The target was the RadC-like JAB domain-containing protein from Enterococcus.

Target sequence: MKSADMLTALSTNASDNDPEGIFYMHNSQLLAFTGIRIDSTNNLVLYRENKKPNLTMKEFLTTLMKNKKLALMYLSGAESQNIYGFRMENRKIII

Starting nanobody, numbered sequentially along the chain: DVQLQASGGGSVQAGGSLRLSCVASQNISDSDYLGWYRQVPGSQRERVALIGDDKIKYAGSVEGRFTISRDNAKNSIYLQMNNLKPEDSAVYYCRAIVHGFYWGQGTQVTVSS

The predicted pose of the binder on its target:
Amino acid sequence: MKSADMLTALSTNASDNDPEGIFYMHNSQLLAFTGIRIDSTNNLVLYRENKKPNLTMKEFLTTLMKNKKLALMYLSGAESQNIYGFRMENRKIII
Amino acid sequence: DVQLQASGGGSVQAGGSLRLSCVASQNISDSDYLGWYRQVPGSQRERVALIGDDKIKYAGSVEGRFTISRDNAKNSIYLQMNNLKPEDSAVYYCRAIVHGFYWGQGTQVTVSS
């Protein structure tokens, strides 16, 4: 999905409780992303580094707003994965 | 932090019109995501109208009757509500997505049959 599509989807979610982070499932564990960067193919990529603080919603939203036309992806191991949607659970955005 | 101040609510007969306004405490730009939401007691908030990334979206129940607009020079967004129905009665909230999620305080809309 494009970064603009993520922003639209987040704006459509009308929950009283604003999201507090962005996460993915790994071996039945919910893990936070810790960073976002532009890769060599000009995509935005969410990633996790152990012992790093969680990516803040401020940094996430600011990066999406600056890069609305870029595809948003995430790293799972060594490979970038497409993001097709998310669910909301306990104020968490879960890819 | 962005502060949002909503106004323009009130009581009106069915078939009537109201115009809601929301003023932001800092500059809004064409890149920002701005919207109107409403809530009836005991229910979750629902999106009524959204403007962002050159797109406008409406809830199906208000399409053709409500119009969202913005005036970046006045840091304002508006909701023109025409042909109001009793089921439009709710507390209306404006919202901005900028570098965070920001909500205005509600303004009550009451539509009498």

All structures and outcomes here came from computation, and none was tested by experiment.

The first step, R95->S in the nanobody's CDR3, was far inferior to the starting design by the score. The arginine had formed hydrogen bonds to the backbone of target S11 and N13 and a salt bridge with target D18. With serine, the complex could not be modelled reliably, probably because so short a side chain could not reach these partners.

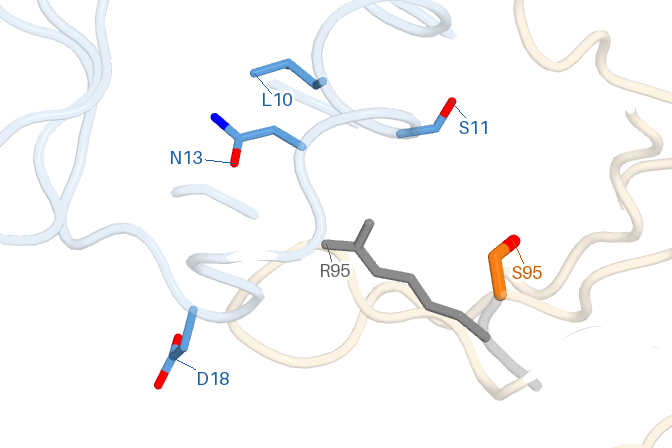
R95->S near target L10, S11, N13 and D18, with the old side chain gray, the new one orange and target residues blue, as in all close-ups. These views use one predicted model apiece and draw its polar contacts as dashes; the text counts only contacts that most of the models share.

The mutation R95->P was predicted to diminish binding greatly. Proline has no side-chain donor to offer the backbone of target S11 and N13, and its ring may also have strained the base of CDR3. The nanobody's placement was again uncertain.

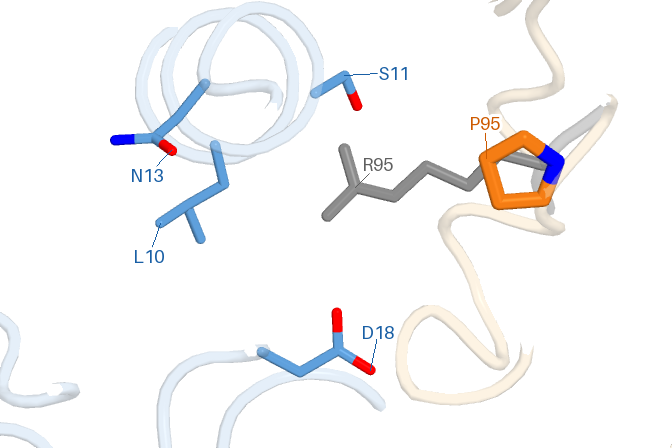
R95->P laid onto the earlier design's pose, with target L10, S11, N13 and D18.

With R95->Q, the design was much inferior by the score and had no dependable binding mode. Glutamine can donate hydrogen bonds, but it is shorter than arginine and neutral. Polarity alone was apparently insufficient to hold the target loop that begins at N13.

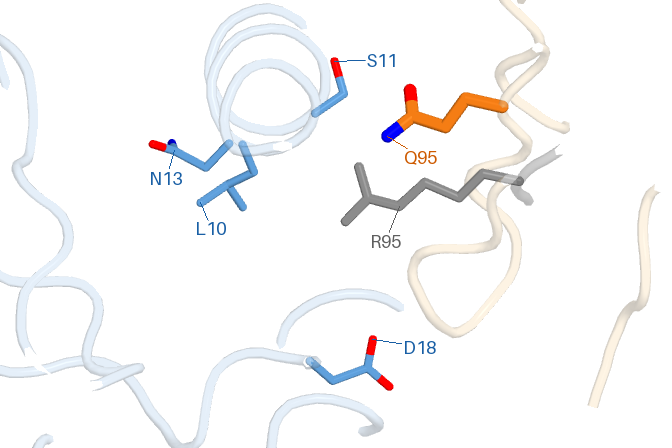
R95->Q with target L10, S11, N13 and D18.

The next step, I97->E in CDR3, sharply diminished predicted binding. The isoleucine had rested against target S11, L61 and M65, a largely nonpolar helical surface. The variant gave no trustworthy arrangement, plausibly because a carboxylate there would have to shed water without gaining a positive partner.

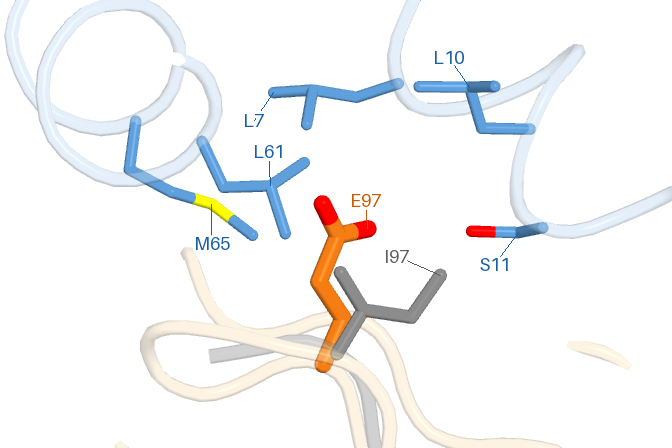
I97->E laid onto the earlier design's pose, with target L7, L10, S11, L61 and M65.

In CDR1, Y33->S was inferior by a wide margin in the score. The tyrosine had covered target L7, T8 and M65 while hydrogen bonding to the backbone of target A4. Serine retained a hydroxyl but little bulk, and the loss of that cover may explain why the complex became uncertain. The starting design remained the current lead.

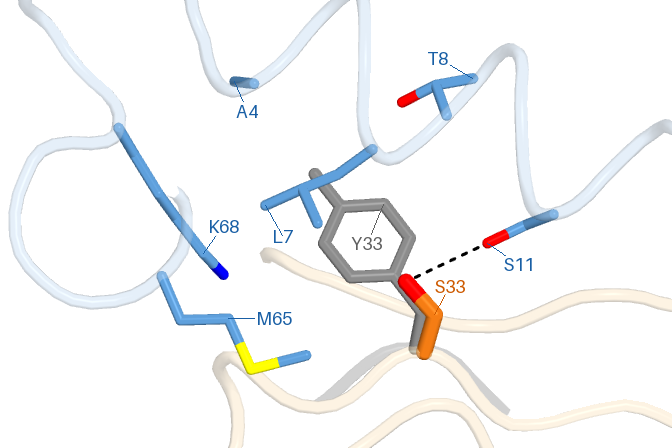
Y33->S with target A4, L7, T8, S11, M65 and K68.

The CDR2 mutation K57->H was predicted to boost binding, and the variant became the current lead. Both lysine and histidine lay against target T8, so the differences in contact arose elsewhere. Nanobody R47 gained a hydrogen bond to the backbone of T8 and stopped leaning on target T12, while nanobody L50 reached T8 and Y33 reached target K68. The compact ring may have let the nanobody settle more favorably on this helix. Target D18 lost its salt bridge with nanobody R95 and its hydrogen bond with W103, which suggested that these were dispensable.

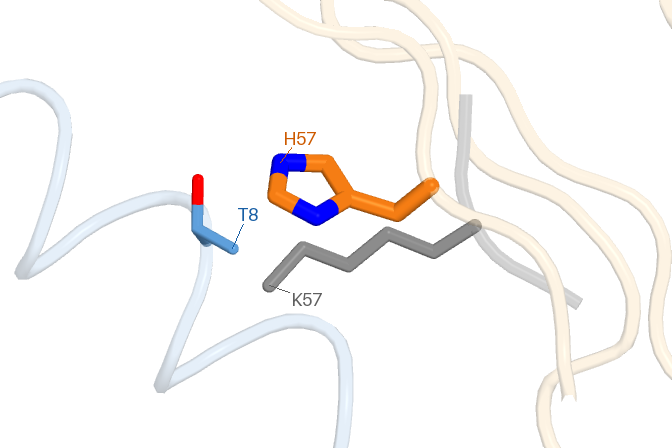
K57->H beside target T8.

Made together in CDR3, R95->N and V98->T were far inferior to the current lead by the score. Asparagine lost the arginine's hydrogen bonds to the backbone of target S11 and N13 and found no lasting replacement. Threonine, like valine, only grazed target L61 and M65. New contacts from nanobody D53 to target A4 and from W103 to target S15 did not compensate. Earlier steps made position 95 the likelier cause, although this one did not separate the mutations.

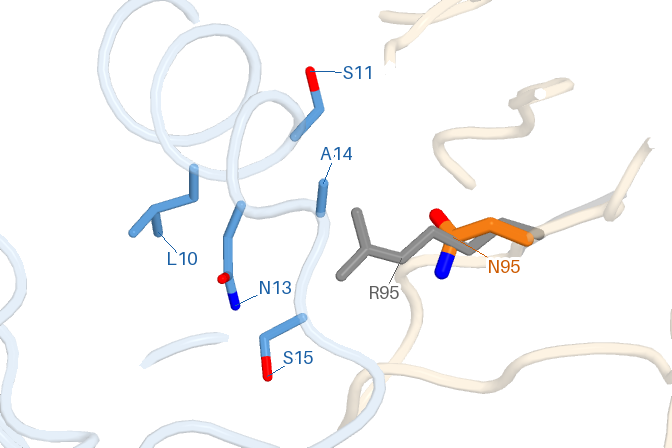
R95->N with target L10, S11, N13, A14 and S15.

Predicted binding diminished with F101->L, also in CDR3. The phenylalanine had lain against target D18, P19 and L61. Leucine kept P19 and L61 but no longer reached D18, and nanobody D53 picked up a contact with target A4. A flat aromatic ring seemed to fill this site between loop and helix better than a smaller, branched side chain.

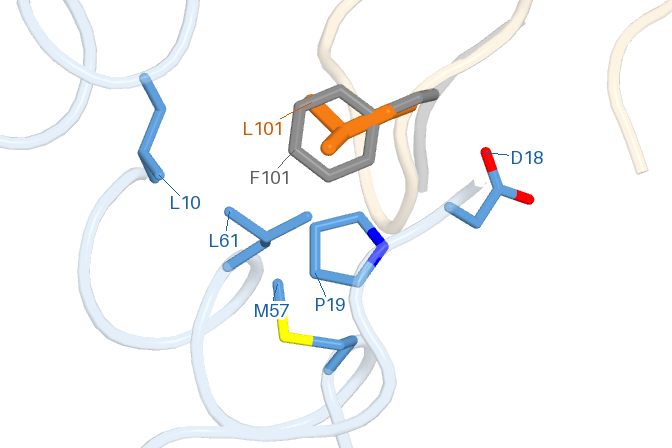
F101->L with target L10, D18, P19, M57 and L61.

The step R95->D produced a design greatly inferior by the score, whose position on the target could not be established. Aspartate is short and cannot donate hydrogen bonds to the backbone carbonyls of target S11 and N13. Its negative charge may also have been unwelcome near target D16 and D18.

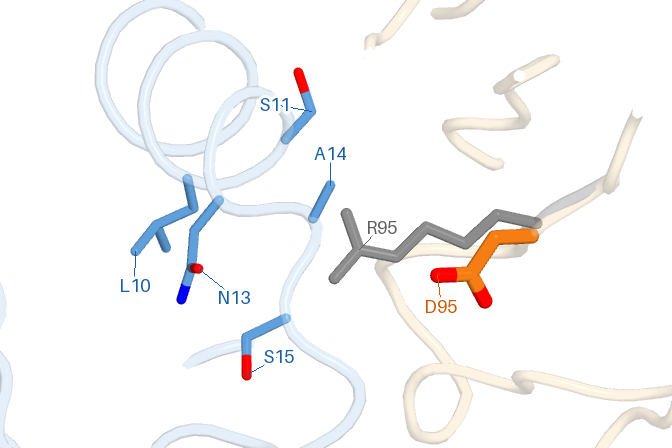
R95->D laid onto the earlier design's pose, with target L10, S11, N13, A14 and S15.

A large drop in predicted binding followed Y33->G. In the current lead, the tyrosine had touched target L7, M65 and K68 and hydrogen bonded to the backbone of target A4. Glycine removed the side chain entirely and, like serine, yielded no credible complex. This again suggested that the patch needed covering.

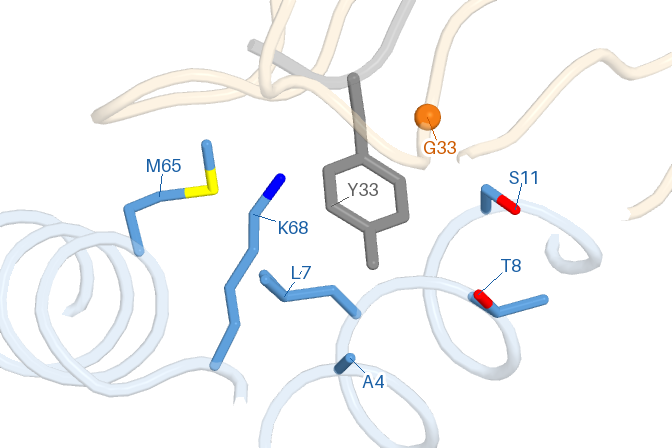
Y33->G with target A4, L7, T8, S11, M65 and K68.

The combination of Y33->I in CDR1 and G52->N in CDR2 was superior by the score and became the current lead. Isoleucine preserved the nonpolar contact with target L7 and M65, while giving up the contact with K68 and the hydrogen bond to the backbone of A4. Asparagine took over that bond to A4 and also hydrogen bonded to target T8 and K68, whereas glycine had offered only a backbone bond to K68. Nanobody D53 gained a salt bridge with K68 as well. The two residues appeared to share the tyrosine's former nonpolar and polar roles, but neither could be credited alone.

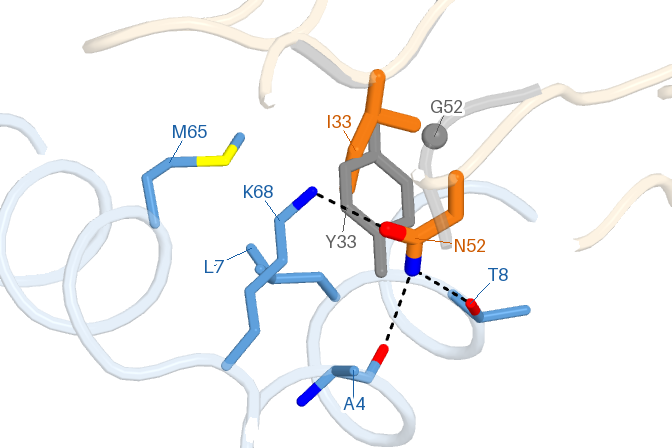
Y33->I and G52->N with target A4, L7, T8, M65 and K68.

The CDR1 mutation S29->T left predicted binding essentially unchanged. Neither residue made persistent contact with the target, so the added methyl group presumably had nothing to engage. The current lead kept its serine.

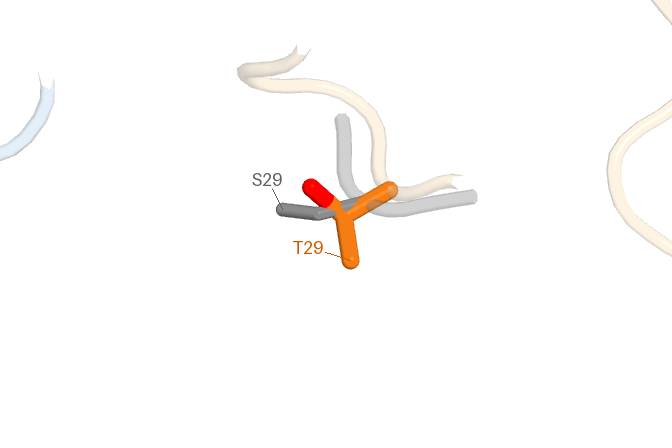
S29->T, with no target residue close enough to be drawn.

By the score, F101->Y was far inferior. In the current lead, the phenylalanine touched target D18, P19, M57 and L61. Tyrosine kept these contacts except for M57, and nanobody I97 also lost its contact with target M65. The added hydroxyl may have been hard to accommodate in a snug, mostly nonpolar site, shifting the neighboring part of CDR3.

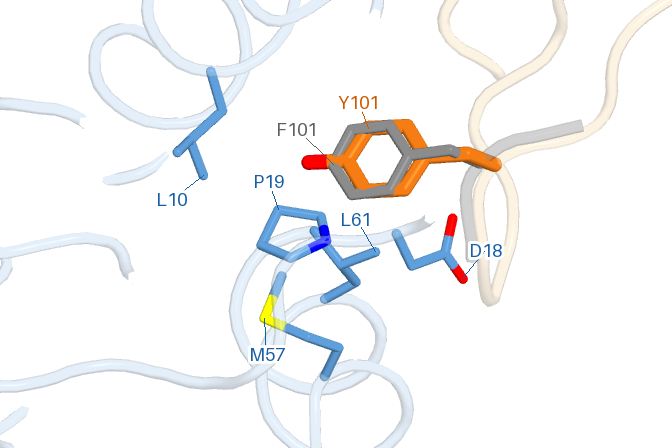
F101->Y with target L10, D18, P19, M57 and L61.

Introducing I33->R and N52->Y together was predicted to diminish binding. Arginine still touched target L7 and formed hydrogen bonds to T8 and the backbone of A4, but it abandoned M65. Tyrosine lay against T8 and kept a hydrogen bond to it, while losing the asparagine's bonds to A4 and K68. Nanobody S31 exchanged its backbone bond to K68 for another hydrogen bond and close contact with that residue. Farther away, framework R45 lost its salt bridge with target D16, and R47 its bond to the backbone of T8. The bulkier pair may have unsettled the wider interface, though their separate effects were unknown.

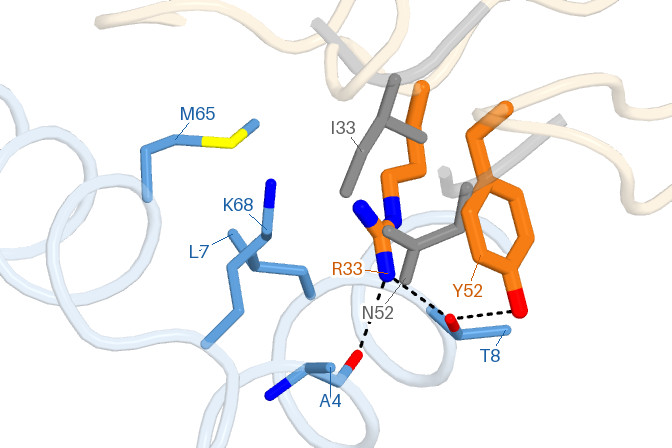
I33->R and N52->Y with target A4, L7, T8, M65 and K68.

The mutation V98->S in CDR3 boosted predicted binding and was carried into the current lead. Serine, like valine, made only glancing contact with target L61 and M65, and nanobody I97 lost its contact with L61. The contacts therefore did not explain the gain. A small polar residue may simply have suited this position at the rim.

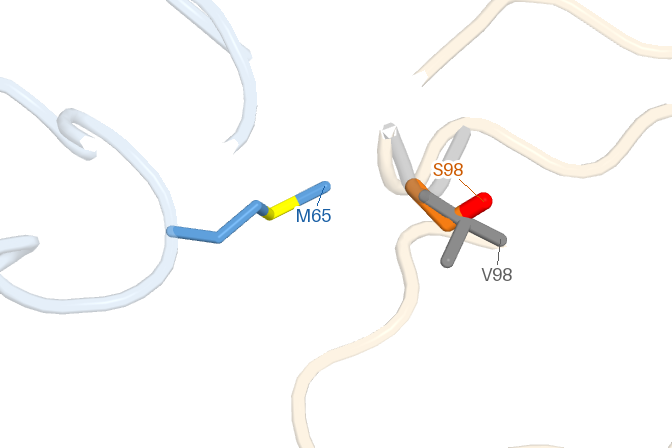
V98->S near target M65.

The step S98->G was much inferior by the score. Glycine brushed target T62 as well as L61 and M65, and nanobody H99 now lay against T62 and hydrogen bonded to it. These additions did not account for the decline. One possibility was that glycine made CDR3 too flexible, showing that extra contacts need not make a better design.

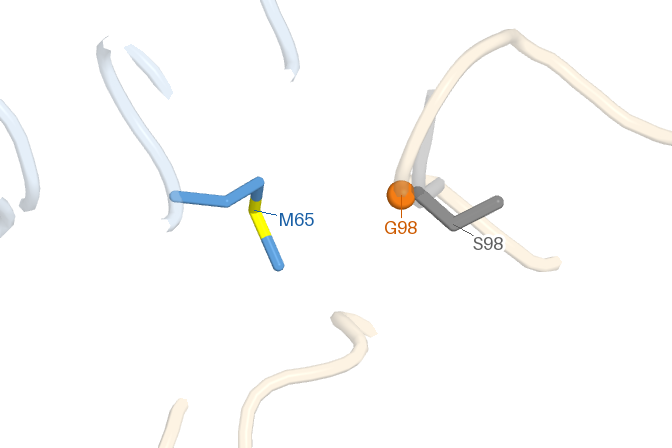
S98->G near target M65.

Pairing S31->Q in CDR1 with F101->W in CDR3 diminished predicted binding. Position 31 kept its hydrogen bond to target K68, as expected of an interaction made through the backbone. Tryptophan retained the phenylalanine's contacts with target P19 and L61 and added L10 and D18, but lost M57. The larger ring may have fitted less well, although an effect of the glutamine could not be excluded.

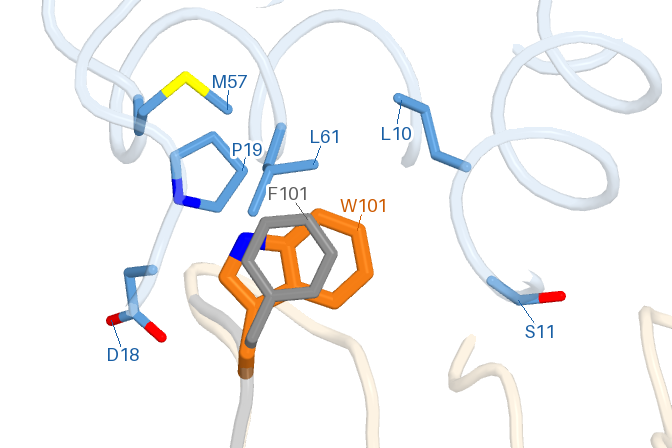
F101->W with target L10, S11, D18, P19, M57 and L61.

The best design overall carried Y33->I, G52->N, K57->H and V98->S. It was far superior to the starting nanobody by the score, and its interface was predicted with confidence.

Final sequence: DVQLQASGGGSVQAGGSLRLSCVASQNISDSDILGWYRQVPGSQRERVALINDDKIHYAGSVEGRFTISRDNAKNSIYLQMNNLKPEDSAVYYCRAISHGFYWGQGTQVTVSS

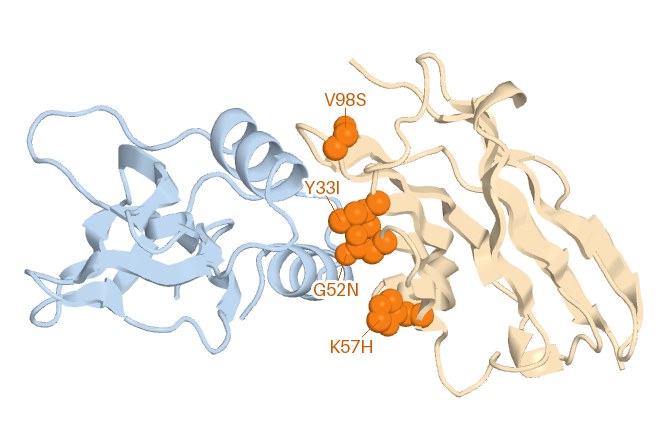
The whole final complex, with the target pale blue, the nanobody pale orange and side chains that differ from the start shown as orange spheres.

Against this target, the predictions favored nonpolar cover for the helices, bordered by hydrogen bonds. On the nanobody, this meant isoleucine at 97 against target S11 and M65, a sizeable hydrophobic residue at 33 against target L7 and M65, and phenylalanine at 101 against target P19, M57 and L61. The long, positively charged R95 was preferred to every replacement tried, apparently for its reach to the backbone of target S11 and N13.

At the polar edge, the favored design paired I33 with N52, which bonded to target A4, T8 and K68, while nanobody S31 and D53 also held K68. Histidine was preferred to lysine at 57, beside target T8, and serine to valine at 98. Framework Y37, R45, R47 and W103, along with L50 in CDR2, engaged the target between T8 and D16, though none was varied.

The predictions argued against shortening residue 95, placing an acid at 97, using serine or glycine at 33, and using glycine at 98. They also disfavored the bulky pairing of R33 with Y52, and every design tried in which residue 101 was smaller, larger or more polar than phenylalanine.